Designing a minibinder against a GreA/GreB C-terminal domain protein

The target is a transcription elongation factor GreA/GreB C-terminal domain-containing protein from a Syntrophomonadaceae bacterium.

Target sequence: MSKKVTLSKFVFDRLSKHMEDFTDVQNKLLNDNEIVPATERKTHQEIFMQYINHLERLLKEAQITDSEDKSLPCVTLGSVVELENLENKRINKILVTYPTACSLVDKKIKVSSTSYNSPVGKALFLKKPGDTVEVIAPGGKFKYRIKSVDLMIS

Starting binder: MTLEEFLELIVFKPGYKTLMFLHLMDMVIDEKDEEKREQLLNQIDEKAKETSKEELEKMIKILEYFIKESDEEDAELFKKILKIFKKHLKKH

Computed backbone of the complex, before any changes:
């Protein structure tokens, strides 16, 4: 039995609504070949299944506190992840999002972002504060520690 | 609208329609061929026709934020899309 996770009521309510909305959204996304090409459908489907299953378990087992803390117990869509590069100790924040939103945000909004299906995004998705992750990307192999995960930029 | 409010709309709780329109908007910005760009704008127009009042209002807010943050060339393209959404909103 894994450790019980504590969620603020604020986060619990937001994740509950998010999971309901995402469940509807993911079905429509998977059937839209312009957004999710047929060659990528299986990869996205596996990511979505893991995400929904994880959120369902988290929300079912969570202990709820009466607070307004925005800390998240794991990397979700719409989370801001504070990453420490373990080689140079630099700390950066990155927003985890949908591929389509990521592209426009990167182009027009001065916010670092990654999509759930990028090498970085896949490595971070559903990981917890304190976890170390290894990312294999075109630029090389990178090791990070997740310092914090928060719901959106405050 | 603050950055936080904007990101909530497109990242944390986008509906399918929001993601679809963001995809089309990204394609419009990247398209160099004027004829293909007009086809994308027409596709946005057709999709907006079947879009709820609430979603149209949401997309207008999103576009206004992008227009504010964009250079002149891209802002003009977003303004064309904004006009499309405002046209369909008035029909509600």
């Amino acid at each position: 039995m894994s450790k019980k996770v504590t969620l603020s009521k604020f986060v619990f309510d937001r994740l509950s609504k998010h999971m309901e909305d995402f469940t509807d959204v993911q079905n429509k996304l998977l059937n839209d070949n312009e957004i999710v090409p047929a060659t990528e459908r299986k990869t996205h489907q596996e990511i979505f299944m893991q995400y929904i299953n994880h959120l369902e378990r988290l929300l079912k087992e969570a202990q709820i506190t009466d607070s307004e803390d925005k800390s998240l117990p794991c990397v979700t869509l719409g989370s801001v992840v504070e990453l420490e590069n373990l080689e140079n100790k630099r700390i950066n924040k990155i927003l985890v999002t949908y591929p389509t939103a990521c592209s426009l945000v990167d182009k027009k909004i001065k916010v670092s972002s990654t999509s759930y299906n990028s090498p970085v995004g896949k490595a971070l998705f559903l990981k917890k504060p304190g976890d170390t992750v290894e990312v294999i990307a075109p630029g090389g192999k990178f090791k990070y520690r997740i310092k914090s995960v928060d719901l959106m930029i405050s | 609208m603050t950055l936080e409010e904007f990101l909530e709309l497109i990242v944390f709780k986008p509906g399918y329609k929001t993601l679809m329109f963001l995809h089309l908007m990204d394609m419009v910005i990247d398209e160099k061929d004027e004829e293909k760009r007009e086809q994308l704008l027409n596709q946005i127009d057709e999709k907006a026709k079947e879009t709820s009042k609430e979603e149209l209002e949401k997309m207008i807010k999103i576009l206004e934020y992008f227009i504010k943050e964009s250079d002149e060339e891209d802002a003009e393209l977003f303004k064309k899309i904004l006009k499309i959404f405002k046209k369909h909103l008035k029909k509600h």

Every structure and outcome here is a model's prediction, plausible but untested by experiment.

1. Problem: Does the binder substitution Leu77→Lys weaken or strengthen the predicted grip? Solution: Neither; it is essentially unchanged. This position in helix 5 makes no lasting contact with the target as either residue, so the starting design remains the running best.

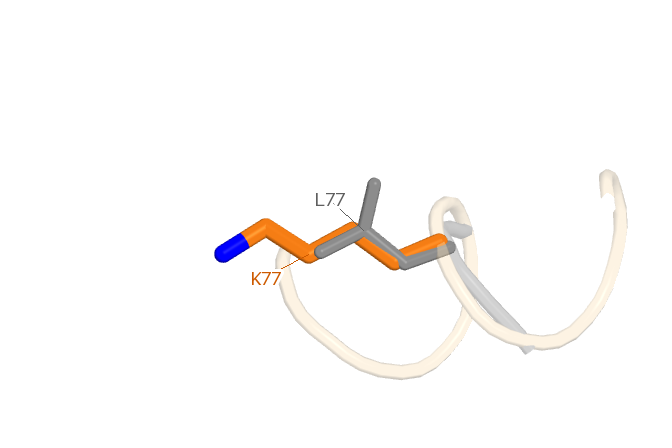
Leu77→Lys, with the old side chain gray and the new one orange; target residues, blue elsewhere, are too distant to appear. The close-ups each come from a single predicted structure, whose polar contacts are dashed; some don't hold up in repeat predictions, and the text doesn't count them.

2. Problem: Would you keep the His23→Leu variant or drop it? Solution: Drop it; predicted binding suffers. In helix 2, histidine hydrogen-bonds to the backbone of the target's Glu34 and rests against Glu34, Ile35 and Thr100. Leucine's hydrocarbon side chain cannot make that bond and also loses Ile35, which probably explains the setback.

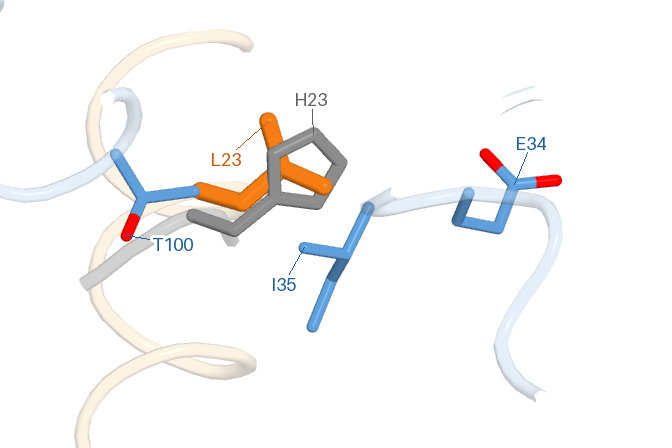
His23→Leu beside target Glu34, Ile35 and Thr100.

3. Problem: Is Leu3→Lys + Gln43→Lys + Thr51→Ser worse at binding than the running best? Solution: No, it's predicted to be better, and it becomes the running best. Lys43 in helix 3 forms a salt bridge with the target's Glu34, where glutamine had no stable contact. Lys3 in helix 1 only grazes Ile109 and Val111, whereas leucine lay against Val111. Loop position 51 stays clear of the target. The new charge pair is a tempting explanation, but the substitutions arrive together, so none can claim the credit.

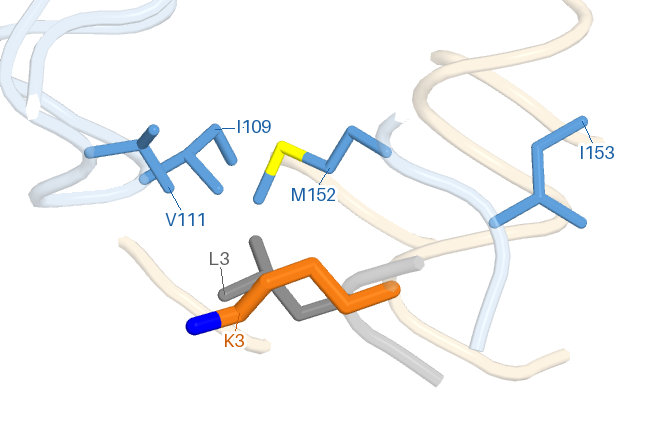
Leu3→Lys near target Ile109, Val111, Met152 and Ile153.

4. Problem: Would Leu19→Ser hurt the binder's grip? Solution: Yes, the predicted grip is far weaker. From helix 2, leucine nestles against the target's Leu29 and Tyr98. Small, polar serine keeps only Leu29, and the binder's Gly15 loses its backbone hydrogen bond to target Asp21. This patch seems to need hydrophobic bulk, so Leu19 stays.

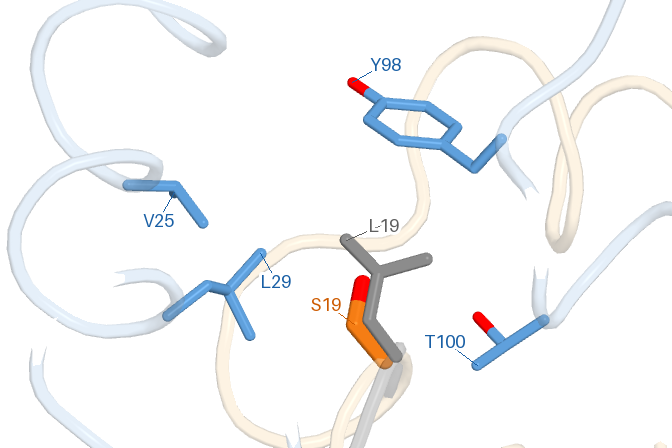
Leu19→Ser among target Val25, Leu29, Tyr98 and Thr100.

5. Problem: Is the Ser70→Trp variant a weaker or stronger partner? Solution: Weaker, the model suggests. The loop serine just brushes the target's Lys108, while tryptophan leans on Lys107. Meanwhile binder residues Leu7, Val11 and Phe12 lose touch with target Val105, Thr97 and Leu15, respectively. The large ring may shift how the binder sits, and it is rejected.

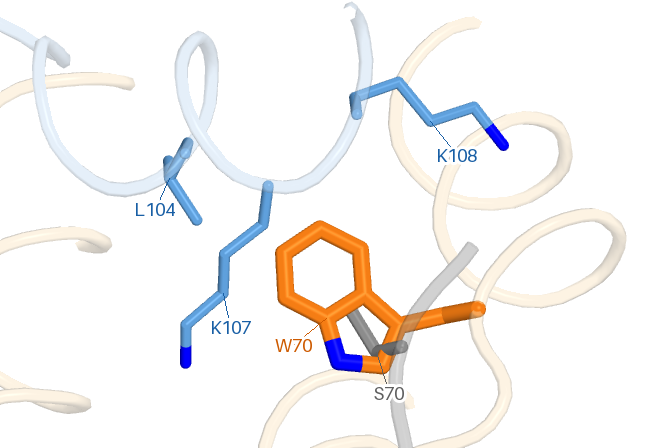
Ser70→Trp near target Leu104, Lys107 and Lys108.

6. Problem: Does Asp74→Glu loosen or tighten the grip? Solution: It loosens it in the model, so Asp74 stays. Aspartate in helix 5 both lies against the target's Lys108 and pairs with its charge. The longer glutamate forms salt bridges with Lys107 and Lys108 but gives up that close fit, and the binder's Leu22 loses target Leu104. An extra charge pair apparently does not repay the disturbed packing.

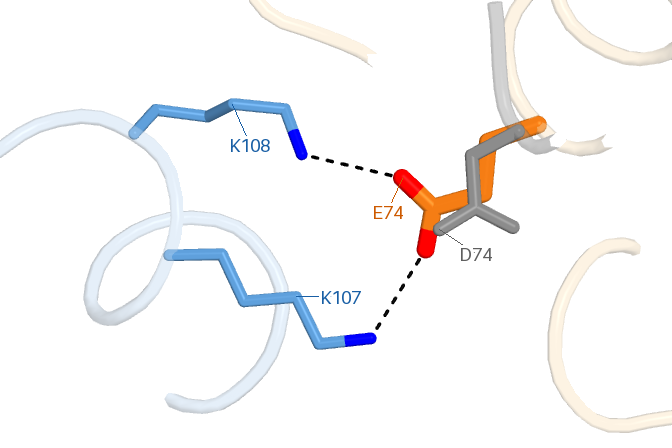
Asp74→Glu with target Lys107 and Lys108.

7. Problem: Would you keep Lys13→Ile or drop it? Solution: Keep it; predicted binding improves, giving a new running best. Both residues, in the loop after helix 1, sit against the target's Lys17 and Asp21, so the contacts alone don't explain the gain. Removing a positive charge near target Lys17 and Arg14 may help.

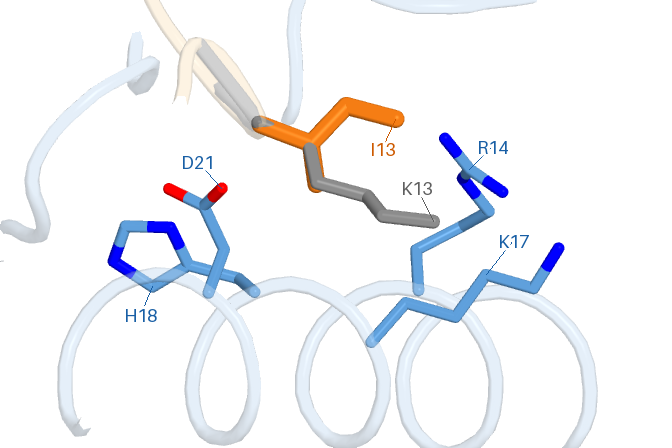
Lys13→Ile beside target Arg14, Lys17, His18 and Asp21.

8. Problem: Is Met27→Lys worse at binding than the running best? Solution: No, the predictions are comparable. Methionine in helix 2 has no persistent target contact, and lysine only skims the target's Glu34 without forming a salt bridge. The running best stands.

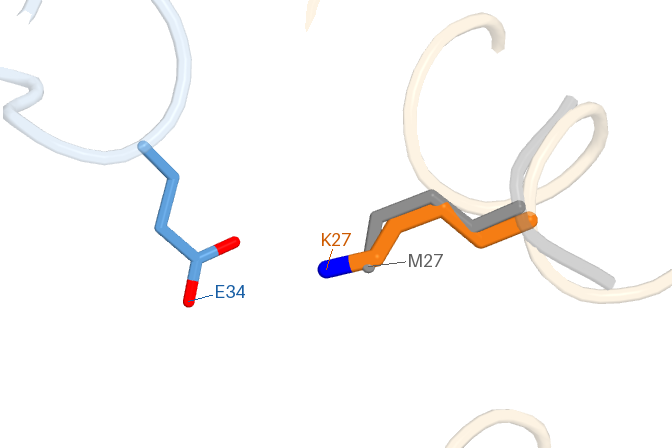
Met27→Lys near target Glu34.

9. Problem: Would Phe12→Asn hurt the grip? Solution: Yes, predicted binding falls sharply. Phenylalanine in helix 1 fits among the target's Arg14, Leu15, His18 and Leu151, with a backbone hydrogen bond to His18. Asparagine loses these interactions, making only glancing contact with Arg14, Gly78 and Met152. It is probably too small and polar for the site, and Phe12 stays.

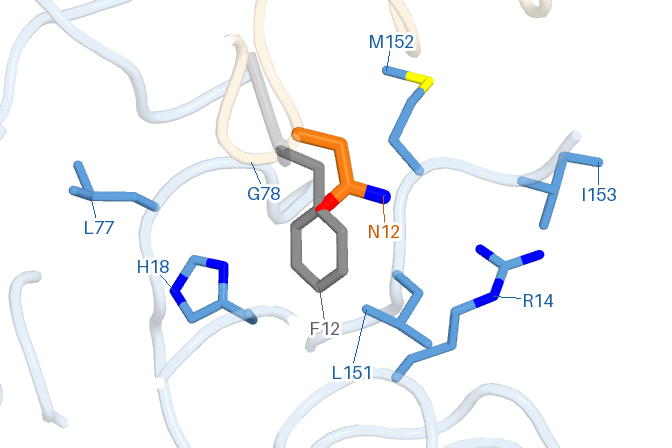
Phe12→Asn amid target Arg14, His18, Gly78, Leu151 and Met152.

10. Problem: Is Glu69→Gln a weaker or stronger partner? Solution: Apparently neither, by prediction. Both side chains reach from helix 4 to rest on the target's Ile109. That contact seems to rely on their similar shape rather than on charge, and the running best keeps Glu69.

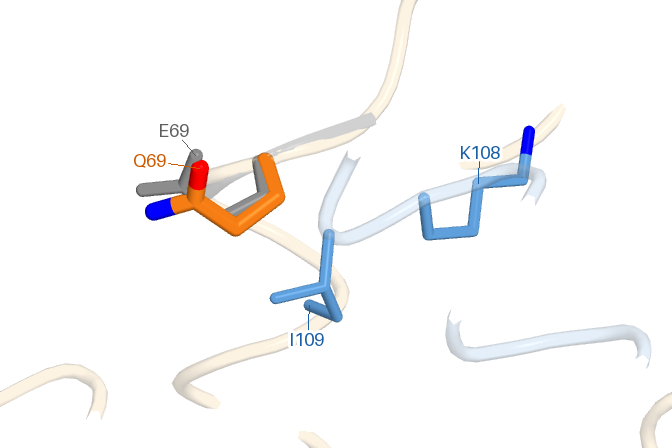
Glu69→Gln beside target Lys108 and Ile109.

11. Problem: Does Lys3→Leu + Ile13→Lys + Lys43→Gln weaken or strengthen the grip? Solution: It weakens the predicted grip and is set aside. These reversions move position 3 from the target's Ile109 back to Val111, leave position 13 against Lys17 and Asp21, and remove the salt bridge to Glu34. The result agrees with steps 3 and 7, though it cannot apportion the loss.

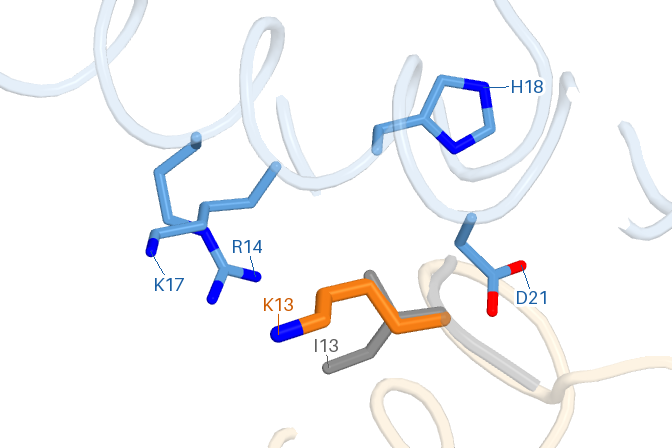
Ile13→Lys beside target Arg14, Lys17, His18 and Asp21.

12. Problem: Would you keep Leu24→Thr or drop it? Solution: Either way; predicted binding doesn't shift. Leucine in helix 2 scarcely reaches the target's Glu34, so little is lost when threonine falls short of it. The running best retains leucine.

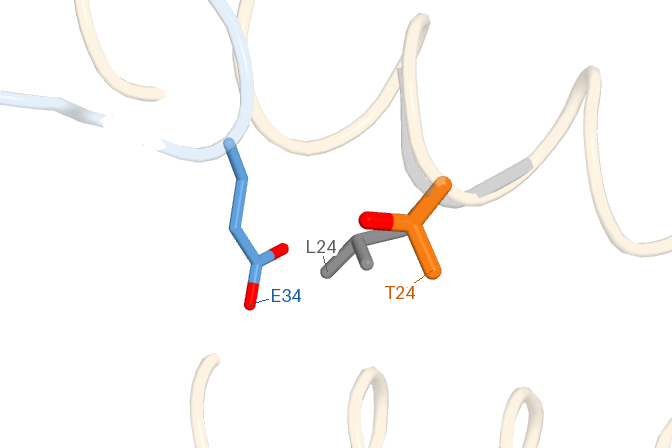
Leu24→Thr near target Glu34.

13. Problem: Is His23→Trp + Asp26→Ile + Lys43→Tyr worse at binding than the running best? Solution: Yes, far worse in the model, so it is discarded. Trp23 spreads across the target's Leu29, Ile35, Val36 and Thr100 but loses the hydrogen bond to Glu34's backbone. Ile26, also in helix 2, touches Thr100 and Leu104 but cannot hydrogen-bond to Ser103. Tyr43 merely rests on Glu34, with no salt bridge. Added nonpolar contact seems a poor trade for these polar links, though no single substitution can be blamed.

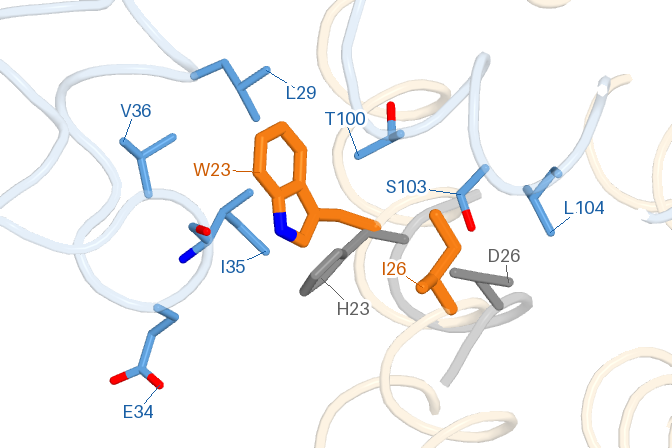
His23→Trp + Asp26→Ile near target Leu29, Glu34, Ile35, Thr100, Ser103 and Leu104.

14. Problem: Would Phe12→His hurt the grip? Solution: Yes, the model expects much weaker binding, and Phe12 stays. Histidine touches and hydrogen-bonds to the target's Arg14, but loses Leu15, His18 and Leu151. A ring alone is evidently not enough; this one is smaller and more polar than phenylalanine's.

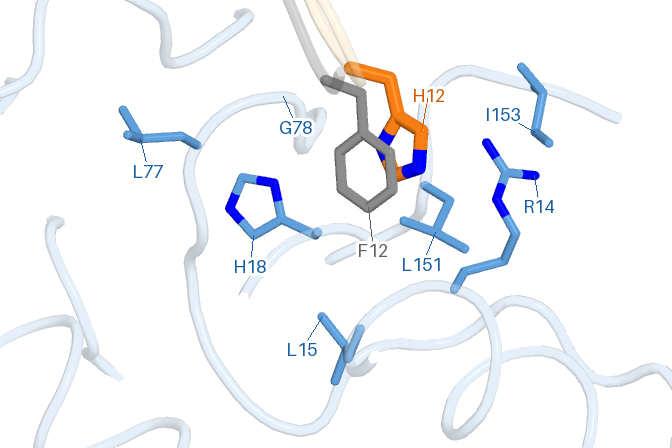
Phe12→His among target Arg14, Leu15, His18 and Leu151.

15. Problem: Is Phe12→Gln a weaker or stronger partner? Solution: Much weaker, the prediction says, so it is dropped. Glutamine leaves phenylalanine's contacts behind for the target's Gly78 and Met152, hydrogen-bonding to the Gly78 backbone. As with asparagine and histidine, binder Ile13 loses target Lys17, and binder Gly15 loses its bond to Asp21. Phenylalanine may therefore also hold the following loop in place.

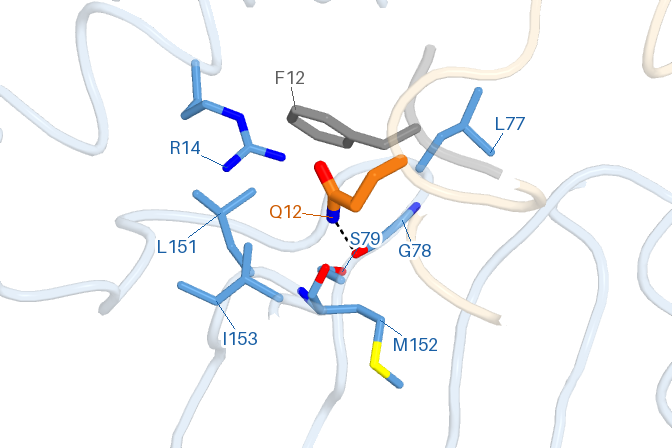
Phe12→Gln near target Arg14, Gly78, Leu151 and Met152.

16. Problem: Does Phe6→Ala weaken or strengthen the grip? Solution: It strengthens the predicted grip and is carried forward. Phenylalanine in helix 1 presses on the target's Ile109, which alanine hardly reaches. However, binder Leu7 now meets Ile109, Glu4 gains target Ile153, and Leu19 forms a backbone hydrogen bond to target Thr100, although Glu69 leaves Ile109. Removing the ring may let its neighbors settle more closely.

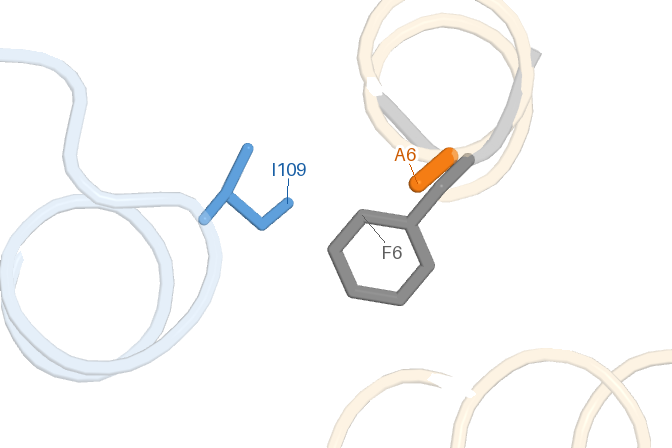
Phe6→Ala beside target Ile109.

The overall best design carries Leu3→Lys + Phe6→Ala + Lys13→Ile + Gln43→Lys + Thr51→Ser. It is predicted to bind far better than the start, with a confidently modelled interface.

Final binder: MTKEEALELIVFIPGYKTLMFLHLMDMVIDEKDEEKREQLLNKIDEKAKESSKEELEKMIKILEYFIKESDEEDAELFKKILKIFKKHLKKH

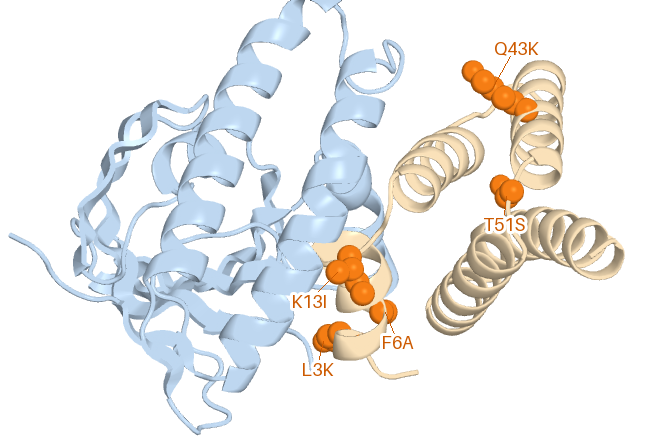
The final complex, with the target pale blue, the binder pale orange and side chains that differ from the start as orange spheres.

What does this target want? Above all, the predictions favor hydrophobic side chains at binder positions 12 and 19: phenylalanine among the target's Arg14, Leu15, His18 and Leu151, and leucine against Leu29 and Tyr98. They also prefer isoleucine to lysine at 13, and alanine to phenylalanine at 6.

Around these, the favored design uses well-placed polar groups: His23 by the target's Ile35 and Thr100, Asp26 bonded to Ser103, Lys43 paired with Glu34 and the short Asp74 paired with Lys108. Support for Asp26 and Lys43 comes only from combined substitutions. Binder Leu7, Tyr16 and Phe66 add packing, and Glu8 and Asp30 add salt bridges, though none was varied. Positions 24, 27, 69 and 77 tolerate the replacements tried.

The predictions argue against polar residues at 12 or 19, leucine at 23, tryptophan at 70, a longer acid at 74, and exchanging the polar links at 23, 26 and 43 together for hydrophobic bulk.